# Refining a minibinder against a CENP-V/GFA domain-containing protein

Target sequence: MMTFRGSCLCGEVAFEVDGPFDKFLNCHCSRCRKASGTAHSCEVVVKADALRWLQGEDLVTRFDLPRARSFATAFCNRCGSPLPHLTRSGREAIIPAGGFDQPLGAAPDRHVHWATRADWYVHGERLLIED

Starting 88-residue minibinder: GAAALLEQFSEYIVEDMIMLLESLLEGDPEDSGPYMVDAADGLRAFAAAMGFSSNPARLSAEQIRELIRLLERELRRQKRERRRRERQ

The two are predicted to dock like this:
Amino acid sequence: MMTFRGSCLCGEVAFEVDGPFDKFLNCHCSRCRKASGTAHSCEVVVKADALRWLQGEDLVTRFDLPRARSFATAFCNRCGSPLPHLTRSGREAIIPAGGFDQPLGAAPDRHVHWATRADWYVHGERLLIED
Amino acid sequence: GAAALLEQFSEYIVEDMIMLLESLLEGDPEDSGPYMVDAADGLRAFAAAMGFSSNPARLSAEQIRELIRLLERELRRQKRERRRRERQ
């Protein structure tokens, strides 16, 4: 069993996730776009007990979208970084993949809510690559 | 068949499928996060098994209500069975 560490931008929140991951995917819905600030979320899903906080859990702020049955976000209240949150049922944890501090050895395998993707999202097309 | 497929879903998947269908009926198709992928996959399979479109966006309100009724019946069945096991 592999264990993966992650943290927020300011470093005050740190977490740990046990693999293997149940899901690893990109979500193009408008809510995920607004919550991430980009074309799609990129999220790992694990069972709730696979997520552990190493420090700073008290700095994590959860937002449950009032008009939604399920949509929620969580972020560091010091630096704003997206952070793991439990689903409203408490059964799963949703982990923003960009918060991991080490290679995962896995990648997203699907796009969901593709029909509402941003018109500026580039999929499978070449972009200029600069290091 | 459709009935056999329905019995294969866990209680949690059935609950999430109902939630997805209710959100569609209310005009909020985005009320499903990435964590509902298993329920979304199950819904597509179950709708197809019923002879409906596997694309939830193409389901009529009548079809959505039919799917909800069947899933709610299954959920009640699963809860009765769980309670029976807990008493033994």

The site on this CENP-V/GFA domain-containing protein combines a strand surface (K23, L25, V45, E92, I94, R110), the helical residues S30 and R31, and loops carrying R67 to F71, T87, R91 and H113. It is rich in positive charge, and the starting binder presents many acidic side chains. The binder's second helix lies along target R91 and R69, the following loop crosses the site, and its third helix reaches target K23 and R110.

Every structure here is a model, and every verdict on binding is a prediction from a computed interface score, with nothing measured. Each mutant is built on the best design so far and compared with it. Replacements are always in the binder.

## 1. D28V and D31Y

Together, D28V and D31Y are predicted to weaken binding. In the binder's loop, D28 forms a salt bridge with target R31, while D31 hydrogen-bonds to the backbone of target R69 and S70 and to the S70 side chain. Both carboxylates disappear, and the mutant cannot be placed reliably. Lost polar anchoring is a plausible cause, though neither replacement can be singled out. The starting design stays.

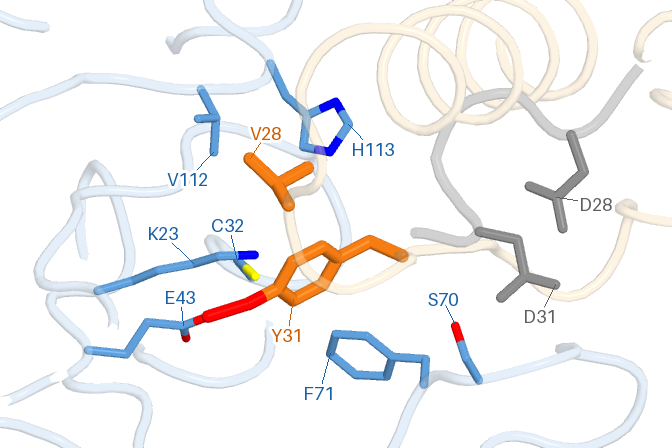
D31Y and D28V near target K23, E43, S70, F71 and H113, with old side chains in gray, new ones in orange and target residues in blue. Only one of the repeated predictions is pictured each time, with dashes for its possible hydrogen bonds; the discussion ignores those that don't recur across predictions.

## 2. Y12E

Y12E leaves predicted binding essentially unchanged. The tyrosine, in the second helix, rests against target R91, and glutamate does the same without forming a salt bridge. Binder D31 adds contacts with target S70 and F71, to no net benefit. The aromatic ring seems dispensable, but the replacement is not kept.

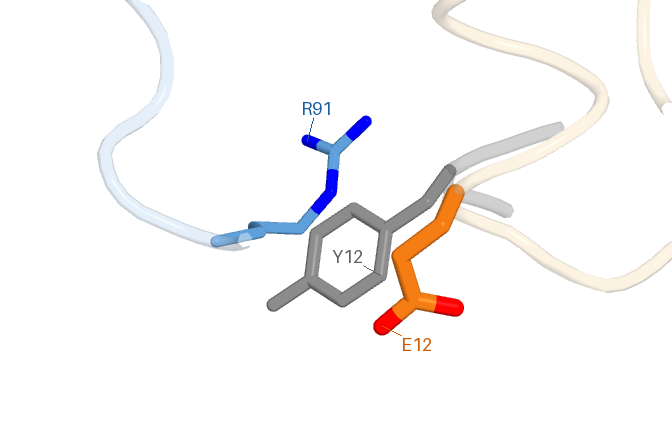
Y12E beside target R91.

## 3. P56Y

The predicted effect of P56Y is neutral. Neither proline nor tyrosine makes a lasting target contact from this binder loop, so the added ring presumably has nothing to engage. Proline stays.

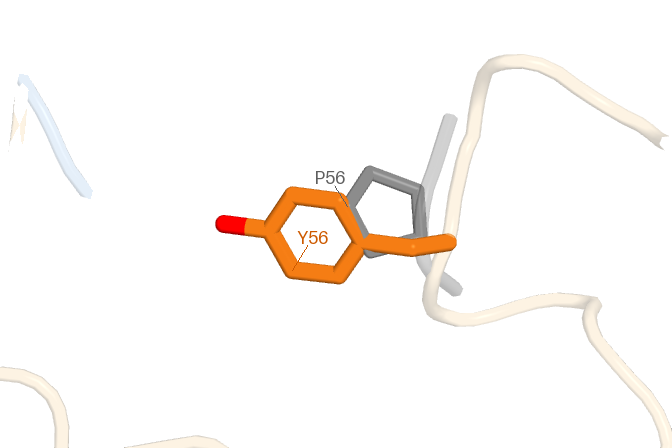
P56Y, with no target residue close enough to be drawn.

## 4. E26S

E26S is predicted to impair binding. From the second helix, E26 makes a salt bridge with target R69. Serine is short and uncharged, and the model no longer settles on a trustworthy arrangement. This suggests that the charge pair helps position the helix, and glutamate is retained.

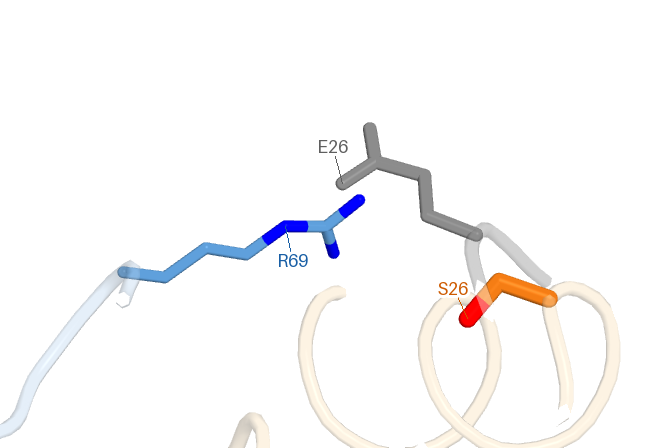
E26S beside target R69.

## 5. E22Y and D28V

The mutant with E22Y and D28V is inferior by the score. Binder E22 lies against target R69 and pairs with its charge, while binder D28 pairs with target R31. With both acids gone, the binding geometry becomes uncertain. D28V is common to this mutant and the first, which casts suspicion on it without isolating it. Neither replacement is kept.

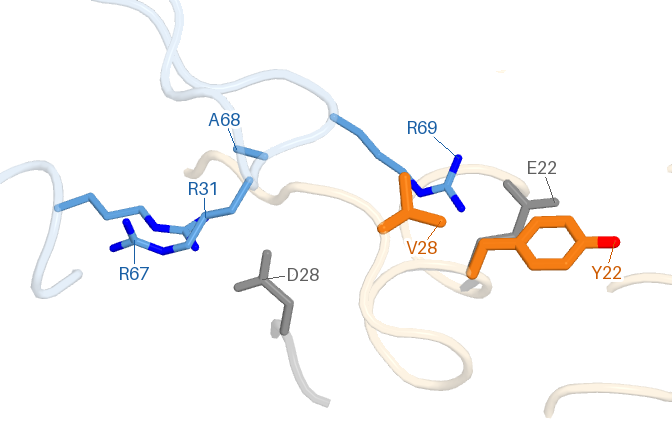
D28V and E22Y laid onto the earlier design's pose, near target R31, R67, A68 and R69.

## 6. Y35N

Y35N is predicted to strengthen binding greatly. The loop tyrosine lies against target V45, T87 and I94. Asparagine keeps the T87 contact and adds a hydrogen bond to target E92. Nearby, binder P34 reaches target V45 and binder D31 gains contacts with target S70 and the F71 backbone, although binder S32 loses a hydrogen bond to target H113.

A smaller polar side chain may let the whole loop seat better, so even a ring with hydrophobic neighbors can be worth replacing. This mutant becomes the best design so far.

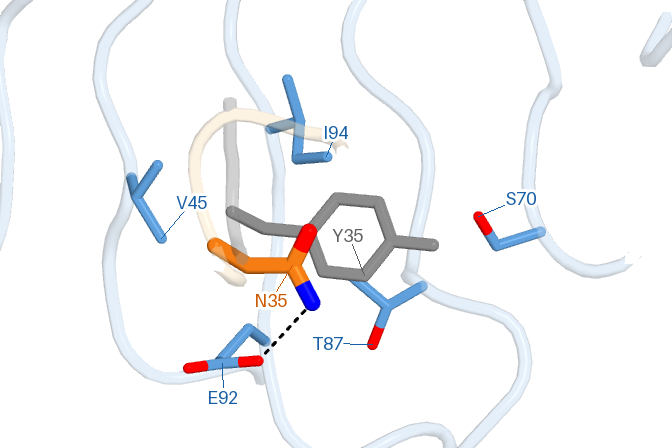
Y35N among target V45, S70, T87, E92 and I94.

## 7. G33L

G33L is predicted to destabilize the complex. The loop glycine has no steady partner, whereas leucine touches target S70, F71 and I94. Meanwhile, binder S32 loses its backbone hydrogen bond to target H113, and binder P34 leaves target V45. These shifts do not fully explain the result, but the loop as it stands may struggle to accommodate the extra bulk. The replacement is set aside.

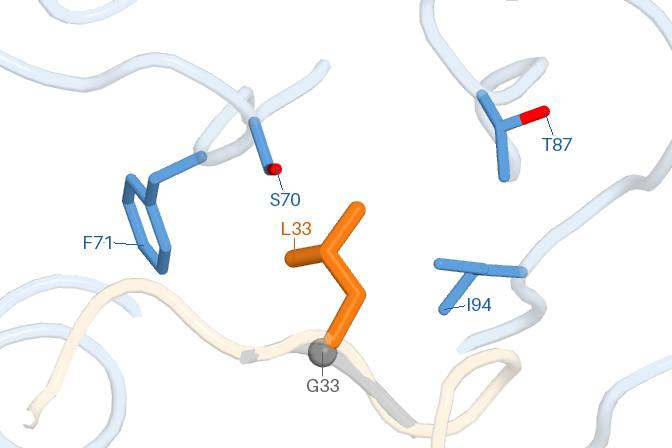
G33L among target S70, F71, T87 and I94.

## 8. P34Y

For P34Y, the predicted effect is strongly negative. In the best design so far, this proline nestles against target L25, E43, V45 and I94. Tyrosine yields no dependable model of the complex. Proline is compact and restricts the backbone, so the replacement may both crowd the strand surface and loosen the loop. P34 stays.

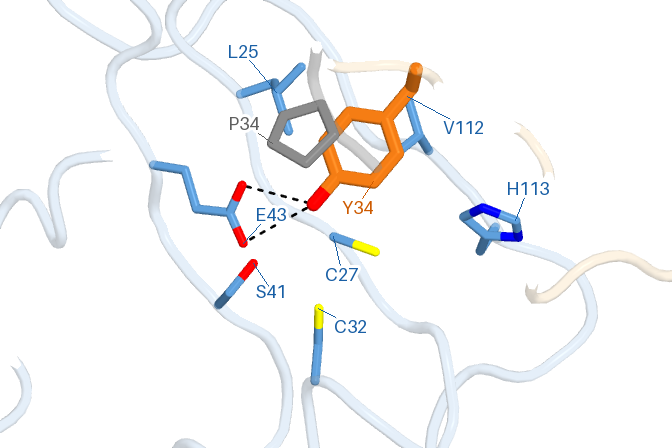
P34Y near target L25, C27, E43, V112 and H113.

## 9. S23M and E26L

Combining S23M with E26L is predicted to weaken binding. In the second helix, S23 only grazes target R69, and methionine is just as marginal beside target S70. Leucine trades the salt bridge of binder E26 for a faint contact with target R69. As with E26S, the lost charge is a likely cause, though methionine may contribute. Both are discarded.

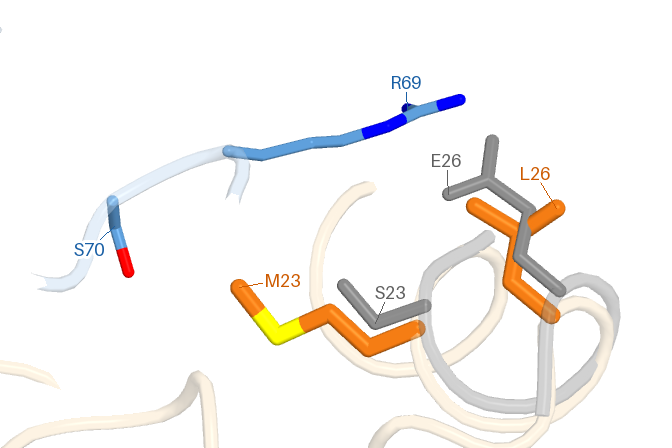
E26L and S23M beside target R69 and S70.

## 10. S23W

S23W is far inferior by the score. The binder's serine sits at the fringe of target R69, and with tryptophan the binder's placement is unreliable. A light contact need not mean spare room: the large ring may interfere with the helix's approach to this target loop. Serine is retained.

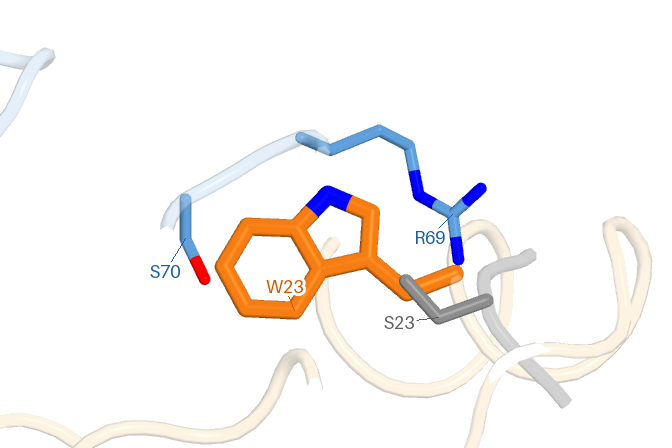
S23W beside target R69 and S70.

## 11. Y12N and E22R

The pair Y12N and E22R is predicted to improve binding. Asparagine keeps the tyrosine's contact with target R91. Arginine still lies against target R69, but replaces a salt bridge with neighboring positive charges. Binder D16 also comes close to the like-charged target E92, and binder S32 loses its backbone hydrogen bond to target H113.

These contacts do not explain the gain, and neither replacement can take the credit alone. They do suggest that the salt bridge from binder position 22 is expendable. Both replacements join Y35N in the best design so far.

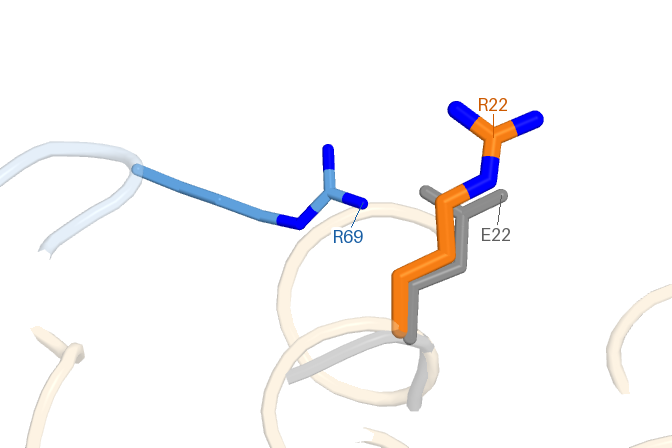
E22R beside target R69.

## 12. P29K and N35S

P29K with N35S is predicted to destabilize the complex severely. Binder P29 brushes target H113, while lysine finds no stable partner. Serine at binder position 35 touches target I94 but gives up the asparagine's contacts with target T87 and E92, including the hydrogen bond. Binder E30 also loses contact with target C29.

Removing a proline may relax the loop, and lysine adds positive charge near an already basic site, but the two replacements cannot be separated here. Neither is carried forward.

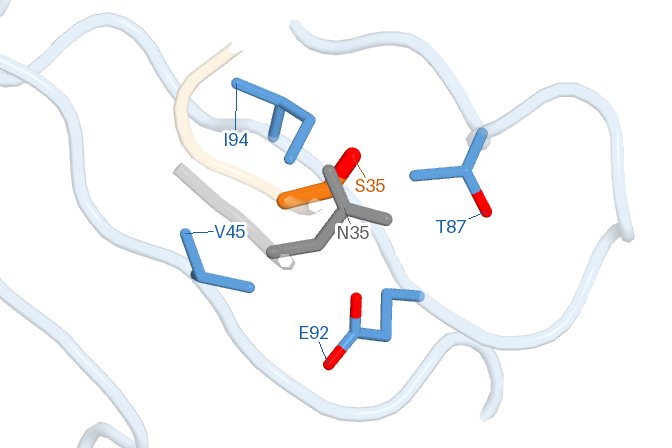
N35S among target V45, T87, E92 and I94.

## 13. D16R and E30T

Introducing D16R and E30T is predicted to impair binding sharply. Binder D16, in the second helix, forms a salt bridge with target R91, though it also sits near target E92. Binder E30, in the loop, touches target C29 and hydrogen-bonds to the backbone and side chain of target S30.

The mutant has no convincing docked position. Arginine could repel target R91, and threonine may be too short to reach target S30, so either could be responsible. Both acids stay.

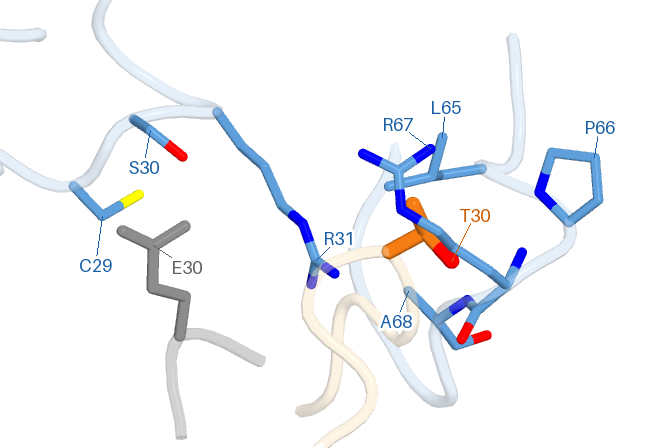
E30T laid onto the earlier design's pose, near target C29, S30, R31, R67 and A68.

## 14. G33L and N35S

The mutant carrying G33L and N35S is superior by the score. Where glycine had no steady contact, leucine meets target S70, F71, T87 and I94. Serine touches target E92 but lacks the asparagine's hydrogen bond and T87 contact. Binder D31 gains a salt bridge with target R31 while losing its bond to the target S70 side chain, and binder P34 leaves target V45.

Each replacement appeared earlier in an inferior mutant. One reading is that shrinking binder residue 35 makes room for leucine to fill the patch around target F71 and I94. This remains an inference, since the earlier G33L mutant also lacked Y12N and E22R. Both replacements enter the best design so far.

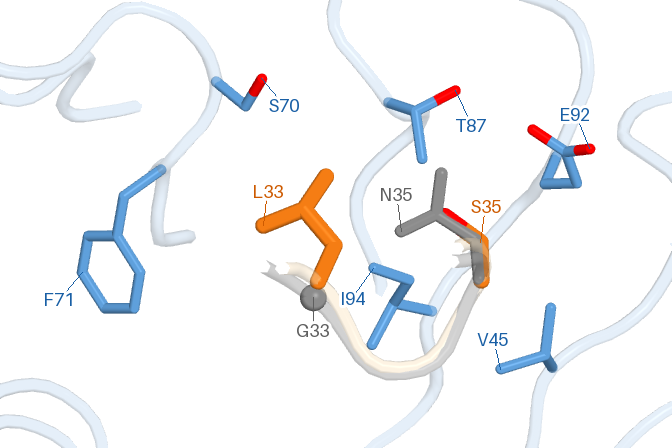
N35S and G33L among target V45, S70, F71, T87, E92 and I94.

## 15. D31N

The predicted effect of D31N is negative. Binder D31 pairs with target R31 and accepts hydrogen bonds from the backbone of target R69, S70 and F71. Asparagine still bonds to target R69 and S70, but loses the salt bridge and the F71 bond. Binder L33 also slips away from target T87 and I94, and binder R44 approaches the like-charged target R110.

Because the two side chains are nearly the same size, the result points to the carboxylate itself as an anchor for the loop. Aspartate stays.

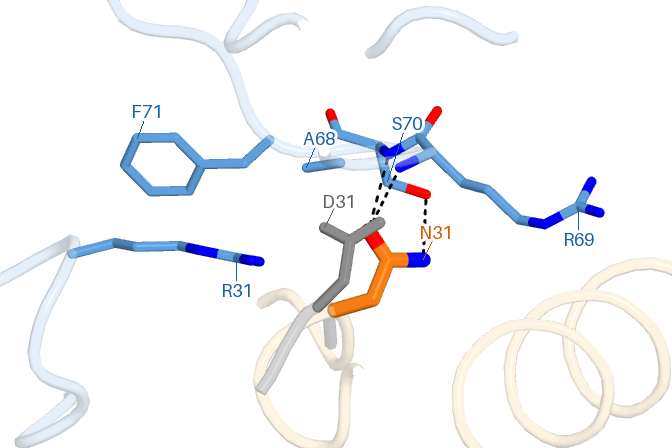
D31N among target R31, A68, R69, S70 and F71.

## 16. R22H

R22H makes no appreciable difference to predicted binding. Histidine remains against target R69 and removes the close pairing of positive charges. That pairing therefore seems to cost little, perhaps because solvent screens it. Arginine is kept.

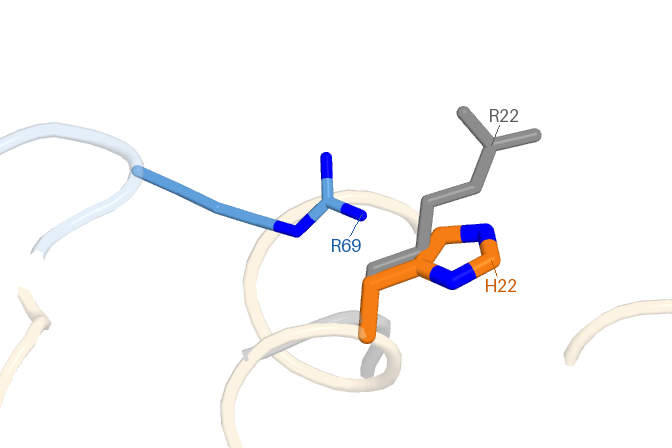
R22H beside target R69.

## 17. M19Q

M19Q is about level with the best design so far by the score. In the second helix, methionine leans against target R69, whereas glutamine hydrogen-bonds to it. Arginine offers both a hydrocarbon stem and a polar tip, which may make the two interactions comparable. Methionine stays.

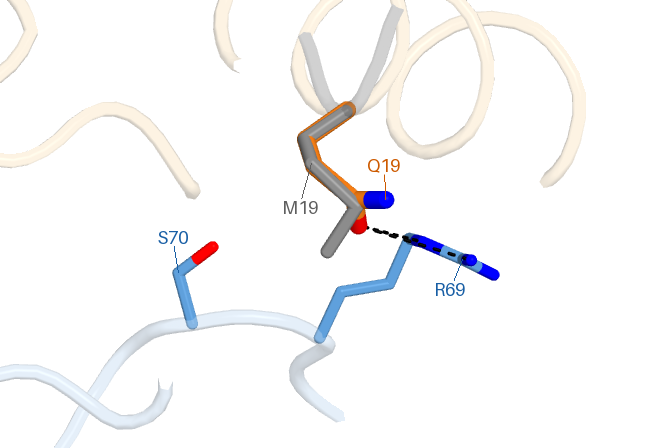
M19Q beside target R69 and S70.

## 18. S32E and V37S

Together, S32E and V37S are predicted to weaken binding greatly. Binder S32 skims target H113 from the loop, and binder V37 rests against target R110 from the third helix. The mutant's pose is too uncertain to interpret. Glutamate may crowd the loop, or serine may remove useful nonpolar contact, and their effects cannot be told apart. Neither is kept.

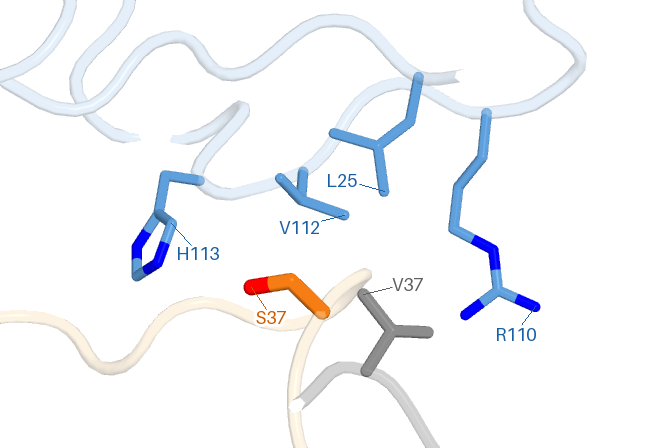
V37S laid onto the earlier design's pose, near target L25, R110, V112 and H113.

## The best design

The best design overall is mutant 14: GAAALLEQFSENIVEDMIMLLRSLLEGDPEDSLPSMVDAADGLRAFAAAMGFSSNPARLSAEQIRELIRLLERELRRQKRERRRRERQ

It differs from the start by Y12N, E22R, G33L and Y35S. Its predicted binding is much stronger, and its interface is modeled with confidence. In this model, binder N12 also hydrogen-bonds to target R91.

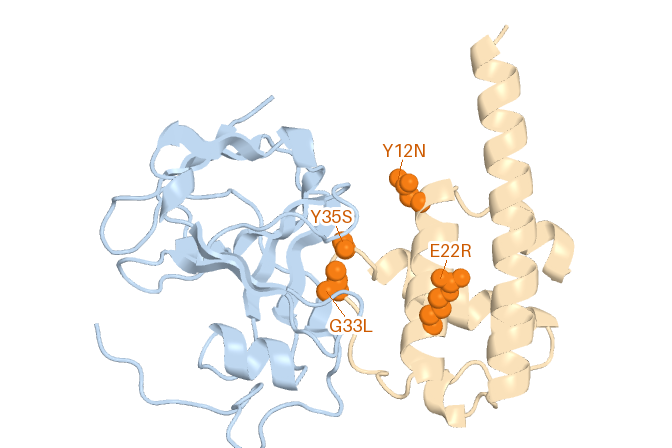
The whole final complex, with the target in pale blue, the binder in pale orange and side chains that differ from the start as orange spheres.

## What this target wants from a binder

The predictions favor well-placed acidic side chains. The clearest cases are binder D31, against target R31 and the R69 to F71 backbone, and binder E26, against target R69. Binder D16, D28 and E30 also look worth keeping, although they were changed only in pairs. Binder D38 and D41 form salt bridges with target K23 and R110 but were never varied.

In the binder's loop, the models favor proline at 34, a small polar residue at 35, and leucine at 33 when serine occupies 35. Binder positions 12, 19 and 22 accept varied chemistry, and tyrosine at the distant position 56 adds nothing.

The predictions argue against neutralizing the anchoring acids and against large aromatic rings at binder positions 23, 34 and 35. They also suggest caution with binder P29, S32 and V37, each replaced only in a pair that scored far lower. Neighboring loop positions are best judged together, since a side chain's predicted value can depend on the residues around it.